User: My target is ElaA from Escherichia coli: MIEWQDLHHSELSVSQLYALLQLRCAVFVVEQNCPYQDIDGDDLTGDNRHILGWKNDELVAYARILKSDDDLEPVVIGRVIVSEALRGEKVGQQLMSKTLETCTHHWPDKPVYLGAQAHLQNFYQSFGFIPVTEVYEEDGIPHIGMAREVIQA

My starting design is a 63-residue minibinder: MSRLLRELRESGNEVLLNMFLRFARKVNPAGAEAMSDDEADAVFEDFVRRSFGPGRKPPWVRR

The predicted pose of the binder on its target:
């Protein structure tokens, strides 16, 4: 059973911050063999939030939610991780459901955007995201911008 | 109607259209219909840049 946390960046303990950065480094830099600036300055600012999924005191799932002060910008989901041992539709579905619940709770009038690796397009489409950009390359990996419109009451 | 807005409406991409129309109303409360063609095109380009990042293009305008 995964224990979920939804934390404003100011609520992160030092241990929680270290754990999420360690996981991101292991996945996006080491496993993907891609030397880029993963710690990009967006982790501890604005109204940004972190969704952490824990199993047996290990961080096994994660997503970052960016919300800037600019009302004209969407909410942005990124850094989506499910640990390899737990990869399957159920944990990924739980992570995305929790992440979107947070977005809807805090910013019900904002669309949500993510830049998906192109091979994950069908996964995000199952949550109501649709393509809104052409396919583009980022660090040699095909991506597609996807967005989910505001759900009106 | 500006060319970019016409292409957007003809694309059938309802999510992208609704995002743009909402963006346009925040820029000008009278909405995209109150804009000249040049103004609408400029607002659309700003919408894409602010929403999806610099250098991103909608799926029908790749050239």
């Amino acid at each position: 059973m995964i224990e979920w946390q939804d934390l404003h960046h100011s609520e992160l303990s030092v241990s929680q911050l270290y754990a999420l950065l360690q996981l991101r480094c292991a996945v996006f830099v080491v496993e993907q063999n891609c030397p880029y600036q993963d710690i990009d300055g967006d982790d501890l600012t604005g109204d940004n939030r972190h969704i952490l999924g824990w199993k047996n005191d290990e961080l096994v799932a994660y997503a970052r939610i960016l919300k800037s002060d600019d009302d004209l910008e969407p909410v942005v989901i990124g850094r989506v991780i499910v640990s390899e041992a737990l990869r399957g539709e159920k944990v990924g579905q739980q992570l995305m459901s929790k992440t979107l619940e947070t977005c809807t709770h805090h910013w019900p009038d904002k669309p949500v955007y993510l830049g998906a690796q192109a091979h994950l397009q069908n996964f995000y489409q199952s949550f109501g995201f649709i393509p809104v950009t052409e396919v583009y390359e980022e660090d040699g990996i095909p991506h597609i911008g996807m967005a989910r419109e505001v759900i009106q009451a | 109607m500006s060319r970019l807005l016409r292409e957007l409406r003809e694309s059938g991409n309802e999510v992208l259209l609704n995002m743009f129309l909402r963006f346009a109303r925040k820029v000008n409360p009278a909405g995209a219909e109150a804009m000249s063609d040049d103004e609408a095109d400029a607002v659309f380009e700003d919408f894409v840049r602010r929403s999806f990042g610099p250098g991103r293009k909608p799926p029908w305008v790749r050239r």

How does it sit on the target?

Model: All structures and binding effects here are computed predictions, not measurements. In the binder's second helix, Val15, Leu16, Met19 and Phe23 cover a largely nonpolar target surface that includes Ile130, Val132, Ala147, Pro111 and Leu72. From the third helix, Phe52 rests against target Tyr113, Val132 and Thr133, and the following loop runs alongside target Val132 to Glu134. Binder Lys26, Arg50 and Arg56 form salt bridges with target Asp71, Asp70 and Glu138, respectively.

User: How does a first step of K26R, K57R and P58F look for binding?

Model: Besides its salt bridge, Lys26 touches target Leu72. Lys57 shares a backbone hydrogen bond with target Glu134, and Pro58 only grazes the target. The outlook is poor: predicted binding deteriorates, so the starting design remains the current lead. Both arginines keep the main contacts and Phe58 settles against target Val132 and Thr133, but binder Ser51 leaves target Pro74 and binder Pro59 leaves target Thr133. The ring may shift the loop.

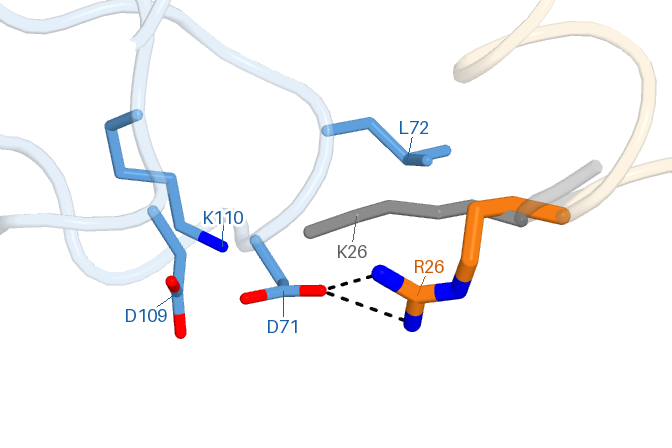
K26R near target Asp71, Leu72 and Lys110, with the old side chain gray, the new one orange and target residues blue. Only one of the repeated predictions is pictured each time, with dashes for its possible hydrogen bonds; the text follows the consensus of the predictions, so the two can differ.

User: Does M19Y enhance binding?

Model: Met19 lies against target Pro111 and Ala147, and its backbone bonds to target Glu149. Replacing it sharply reduces predicted binding, so methionine stays. The variant has no dependable placement; perhaps a rigid ring cannot fit where a flexible chain does.

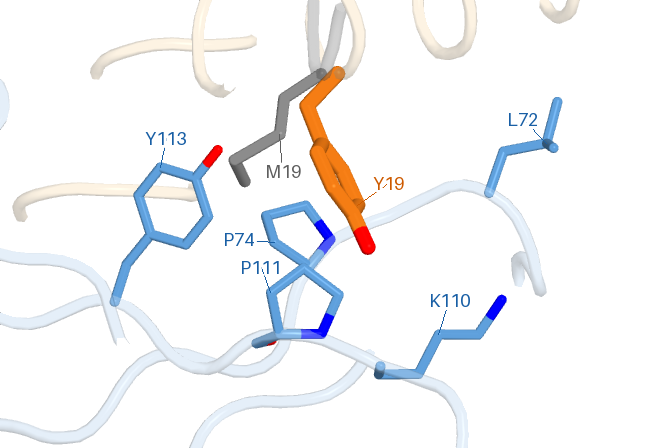
M19Y with target Leu72, Pro111 and Tyr113.

User: Would a variant with V15T, K57P and P59L outcompete the current lead?

Model: Val15 touches target Ile130, Ala147 and Glu149, while Lys57 and Pro59 line target Val132 to Glu134. The variant is predicted to lose and is dropped. Its position is uncertain, but threonine adds polarity at a greasy contact and proline removes a backbone NH, either of which could hurt.

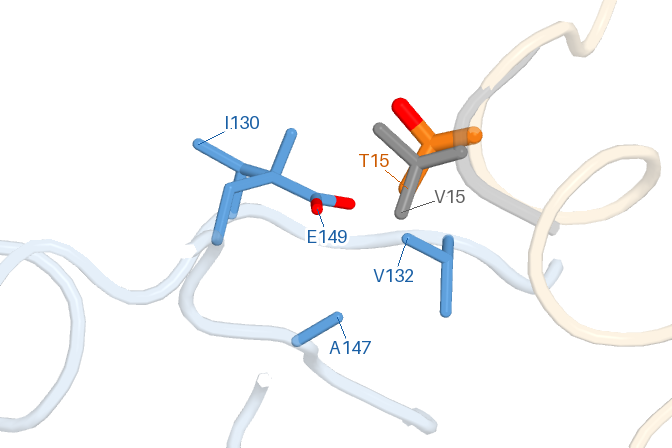
V15T with target Ile130, Ala147 and Glu149.

User: Can you tell me whether F23I, F52L and R56I damage the interface?

Model: Phe23 covers target Leu72, Phe52 meets the patch around target Tyr113, and Arg56 reaches target Thr133, Tyr136 and Glu138. Yes, modelled binding suffers badly, and the lead stands. No reliable arrangement emerges. Giving up two aromatic rings and a salt bridge together is a plausible cause.

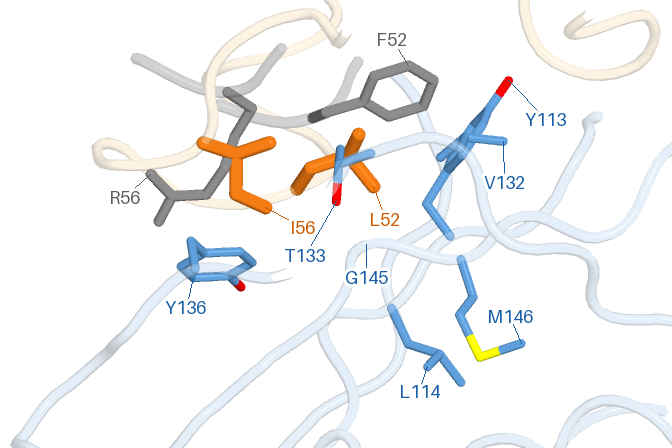
F52L and R56I with target Tyr113, Val132, Thr133 and Tyr136.

User: Assume V15T, K57E and P59V are introduced. Is binding predicted to drop?

Model: Val15 sits by target Ile130, Lys57 pairs with target Glu134, and Pro59 rests on target Val132 and Thr133. Yes, it is predicted to drop steeply, so none is kept. The resulting geometry is too doubtful to interpret, though the new glutamate might repel target Glu134.

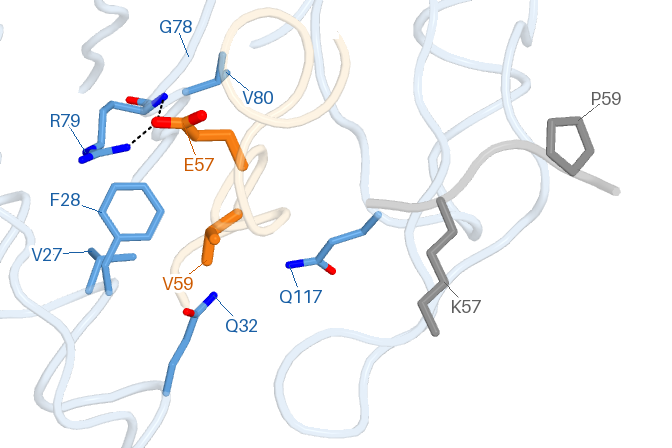
K57E and P59V with target Phe28, Gln32 and Arg79, the old binder overlaid on the new pose.

User: After L16E, R56Y and R62K, does the binder attach better?

Model: Leu16 touches target Val132, Arg56 pairs with target Glu138, and Arg62 has no lasting contact. No, it is expected to attach far less well, and the lead is unchanged. It cannot be placed with confidence. A charge against valine and a missing salt bridge could both contribute.

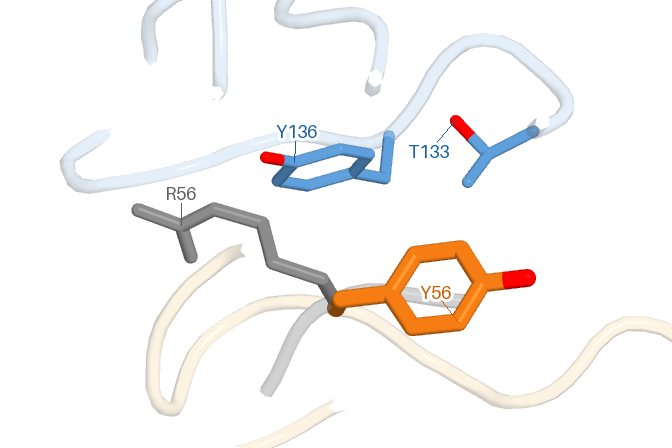
R56Y with target Thr133 and Tyr136.

User: How does P59A look for binding?

Model: Pro59 rests on target Val132 and Thr133. The mutation looks promising: predicted binding improves, making this the current lead. Ala59 keeps both contacts and adds a hydrogen bond between its backbone and that of target Val132. Alanine has the NH that proline lacks, and its small size probably lets the chains approach closely.

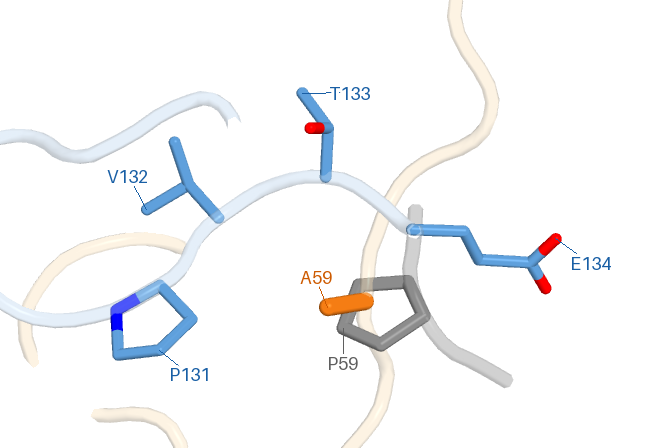
P59A with target Pro131, Val132 and Thr133.

User: Does combining V15R, R50W and S51F enhance binding?

Model: Val15 nestles against target Ile130 and Ala147, Arg50 meets target Asp70 and Leu72, and Ser51 touches target Pro74. No, it greatly reduces predicted binding and is discarded. There is no trustworthy model of this complex, but enlarging two small residues may cause crowding, and tryptophan cannot form a salt bridge.

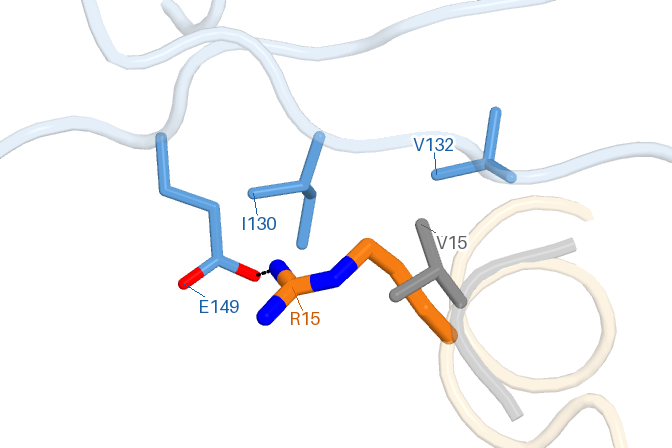
V15R with target Ile130, Val132 and Glu149.

User: Would R50K outcompete the current lead?

Model: Arg50 pairs with target Asp70 and leans on target Leu72. Plausibly not; the predictions are evenly matched, so arginine stays. Lys50 preserves both interactions, suggesting that either long, positive side chain serves, although binder Arg56 loses its bridge to target Glu138.

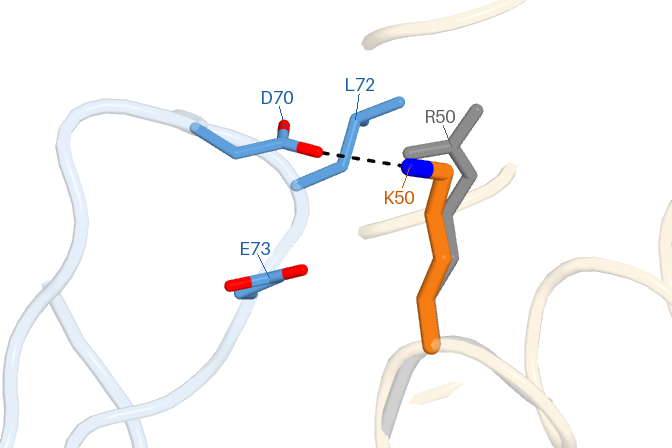
R50K with target Asp70, Leu72 and Glu73.

User: Do F52I, P58W and A59H damage the interface?

Model: Phe52 covers target Tyr113, Val132 and Thr133, Pro58 skims the surface, and Ala59 bonds to target Val132. Yes, computed binding suffers heavily, and the lead holds. Ile52 no longer reaches target Thr133, neither Trp58 nor His59 keeps a stable contact, and the backbone bonds to target Val132 and Glu134 vanish. The bulkier loop seems to peel away, and new contacts elsewhere apparently fail to compensate.

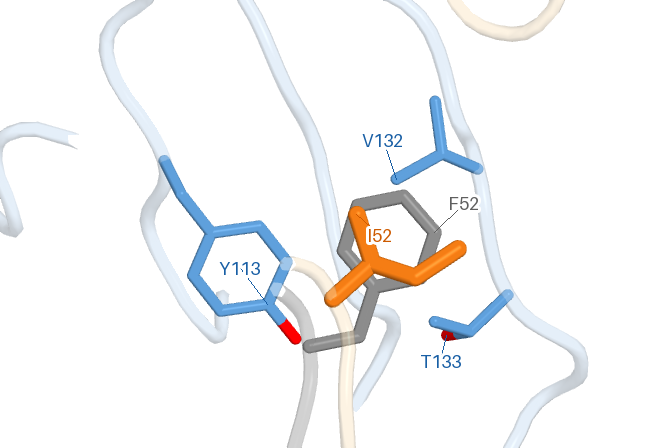
F52I with target Tyr113, Val132 and Thr133.

User: Suppose E14H, N18Q and F23Y are introduced. Is binding predicted to drop?

Model: Glu14 brushes target Glu149, Asn18 hydrogen-bonds to that same residue, and Phe23 lies on target Leu72. No, it is predicted to rise, and all three join the current lead. Tyr23 still covers target Leu72, while His14 and Gln18 only graze target Ile130 and Glu149, respectively. The contacts do not explain the gain, though removing a negative charge near target Glu149 may help.

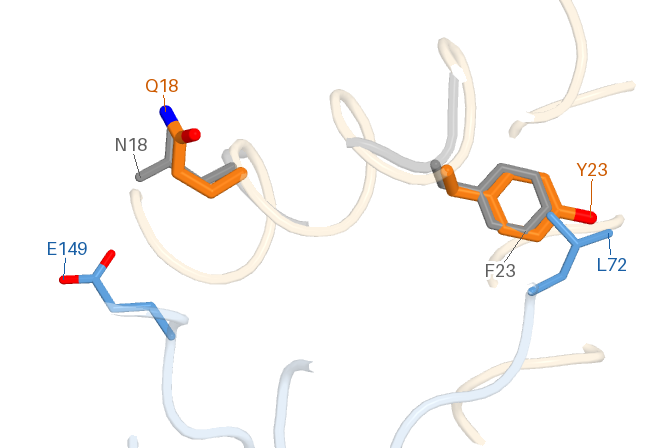
N18Q and F23Y with target Leu72 and Glu149.

User: After R62N, does the binder attach better than before?

Model: Arg62 has no regular partner on the target. No, it is expected to attach about as before, so the mutation is left out. Asn62 is equally unengaged, and a new salt bridge from binder Arg63 to target Glu134 brings no evident benefit.

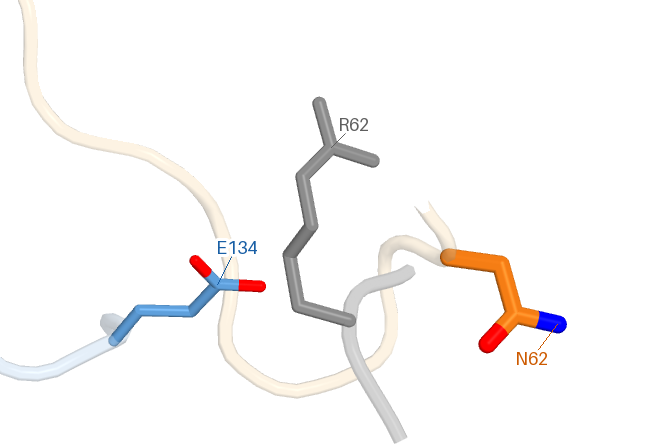
R62N with target Glu134.

User: How do V15T, K57E and A59V look for binding?

Model: Val15 contacts target Ile130 and Ala147, while Lys57 and Ala59 bond to the target backbone. Very poor: predicted binding deteriorates greatly, and the lead is retained. The binder's placement is unclear. These same three residues also fare badly in the starting design, but neither step separates their effects.

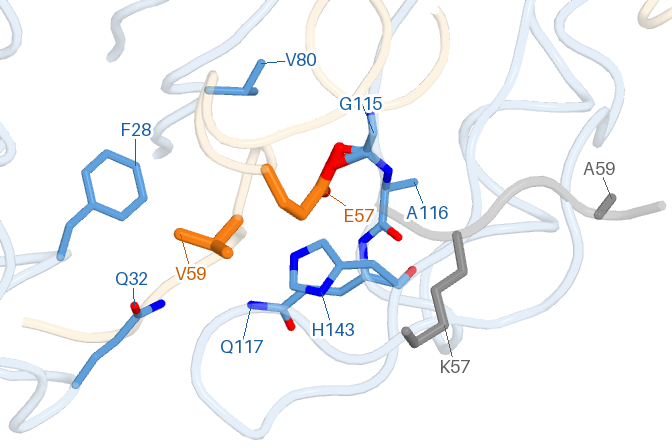
K57E and A59V with target Phe28, Gln32 and Gln117, the old binder overlaid on the new pose.

User: Does the variant with D38E, V43A and V48S enhance binding?

Model: All three sit in the binder's third helix without persistent target contacts. No, predicted binding is essentially unaltered, so they are not adopted. The replacements also stay off the target, which may explain why. Elsewhere, binder His14 and Gln18 gain hydrogen bonds to target Glu149 and Val150, while binder Lys26 loses one to target Asp71.

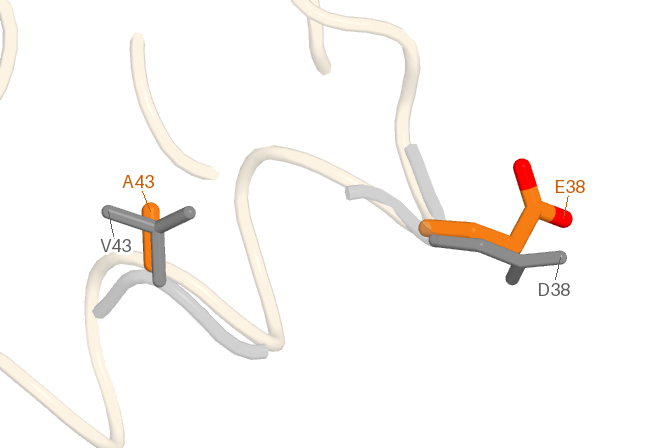
D38E and V43A, with no target residue near enough to draw.

User: Would P58F alone outcompete the current lead?

Model: Pro58 makes only glancing contact with target Val132 to Glu134. No, the variant is predicted to lose by a wide margin, so proline stays. Phe58 presses against target Val132 and Thr133, but binder Ala59 loses its packing and backbone bond with target Val132, bonding to target Glu134 instead. The added contact probably comes at the cost of the loop's alignment.

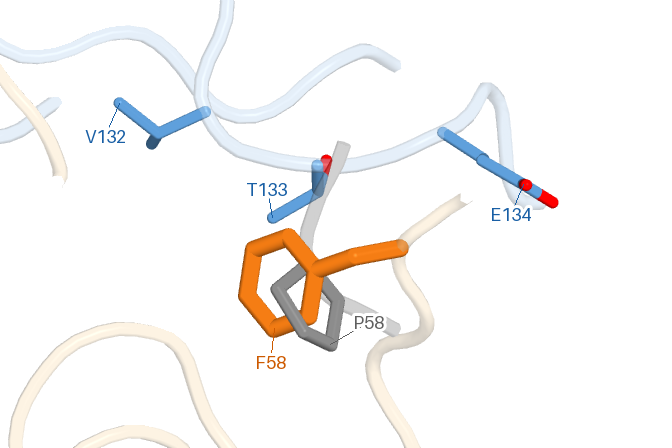
P58F with target Val132, Thr133 and Glu134.

User: Can you tell me whether R3A, A40V and W60F damage the interface?

Model: Binder Arg3, Ala40 and Trp60 lie in the first helix, third helix and following loop, none steadily touching the target. No, modelled binding benefits slightly, and this becomes the current lead. The new residues do not engage the target either, so contacts leave this small gain unexplained.

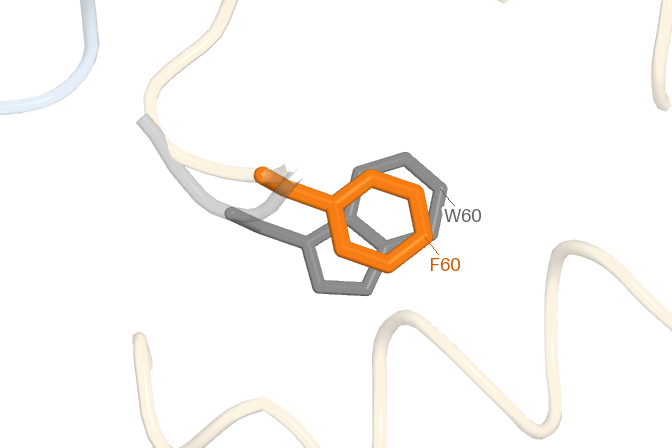
W60F, with no target residue near enough to draw.

User: Which design is best overall?

Model: The current lead, carrying R3A, E14H, N18Q, F23Y, A40V, P59A and W60F: MSALLRELRESGNHVLLQMFLRYARKVNPAGAEAMSDDEVDAVFEDFVRRSFGPGRKPAFVRR

It is predicted to bind far better than the start, with moderate confidence in its interface. Of its mutations, only P59A shows a benefit in isolation.

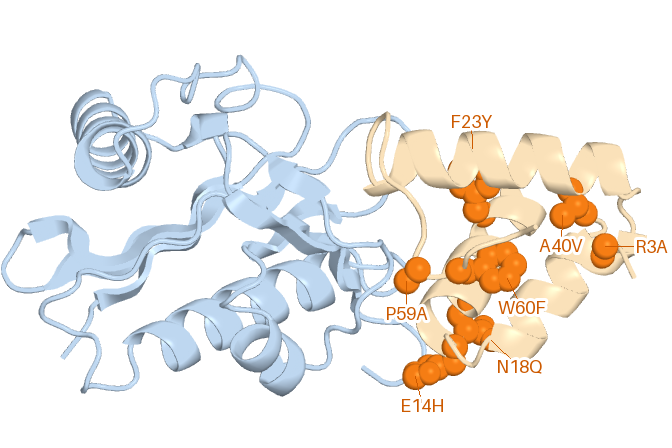
The final complex, with the target pale blue, the binder pale orange and side chains that differ from the start as orange spheres.

User: What does this target want from a binder?

Model: The predictions favor a nonpolar helical face, with compact Val15 by target Ile130, Leu16 on target Val132 and flexible Met19 against target Pro111 and Ala147. They favor aromatic rings at binder positions 23 and 52, over target Leu72 and Tyr113, and positive side chains at binder 26, 50 and 56, facing target Asp71, Asp70 and Glu138. The loop does best with Pro58 and a small Ala59, so that binder residues 57 and 59 pair with the backbone of target Glu134 and Val132.

The clearest things to avoid in the binder are tyrosine at 19 and a large ring at 58. Polar residues at 15, negative charges at 16 or 57, and bulk at 51 or 59 also look unfavorable, though that evidence comes only from combined mutations.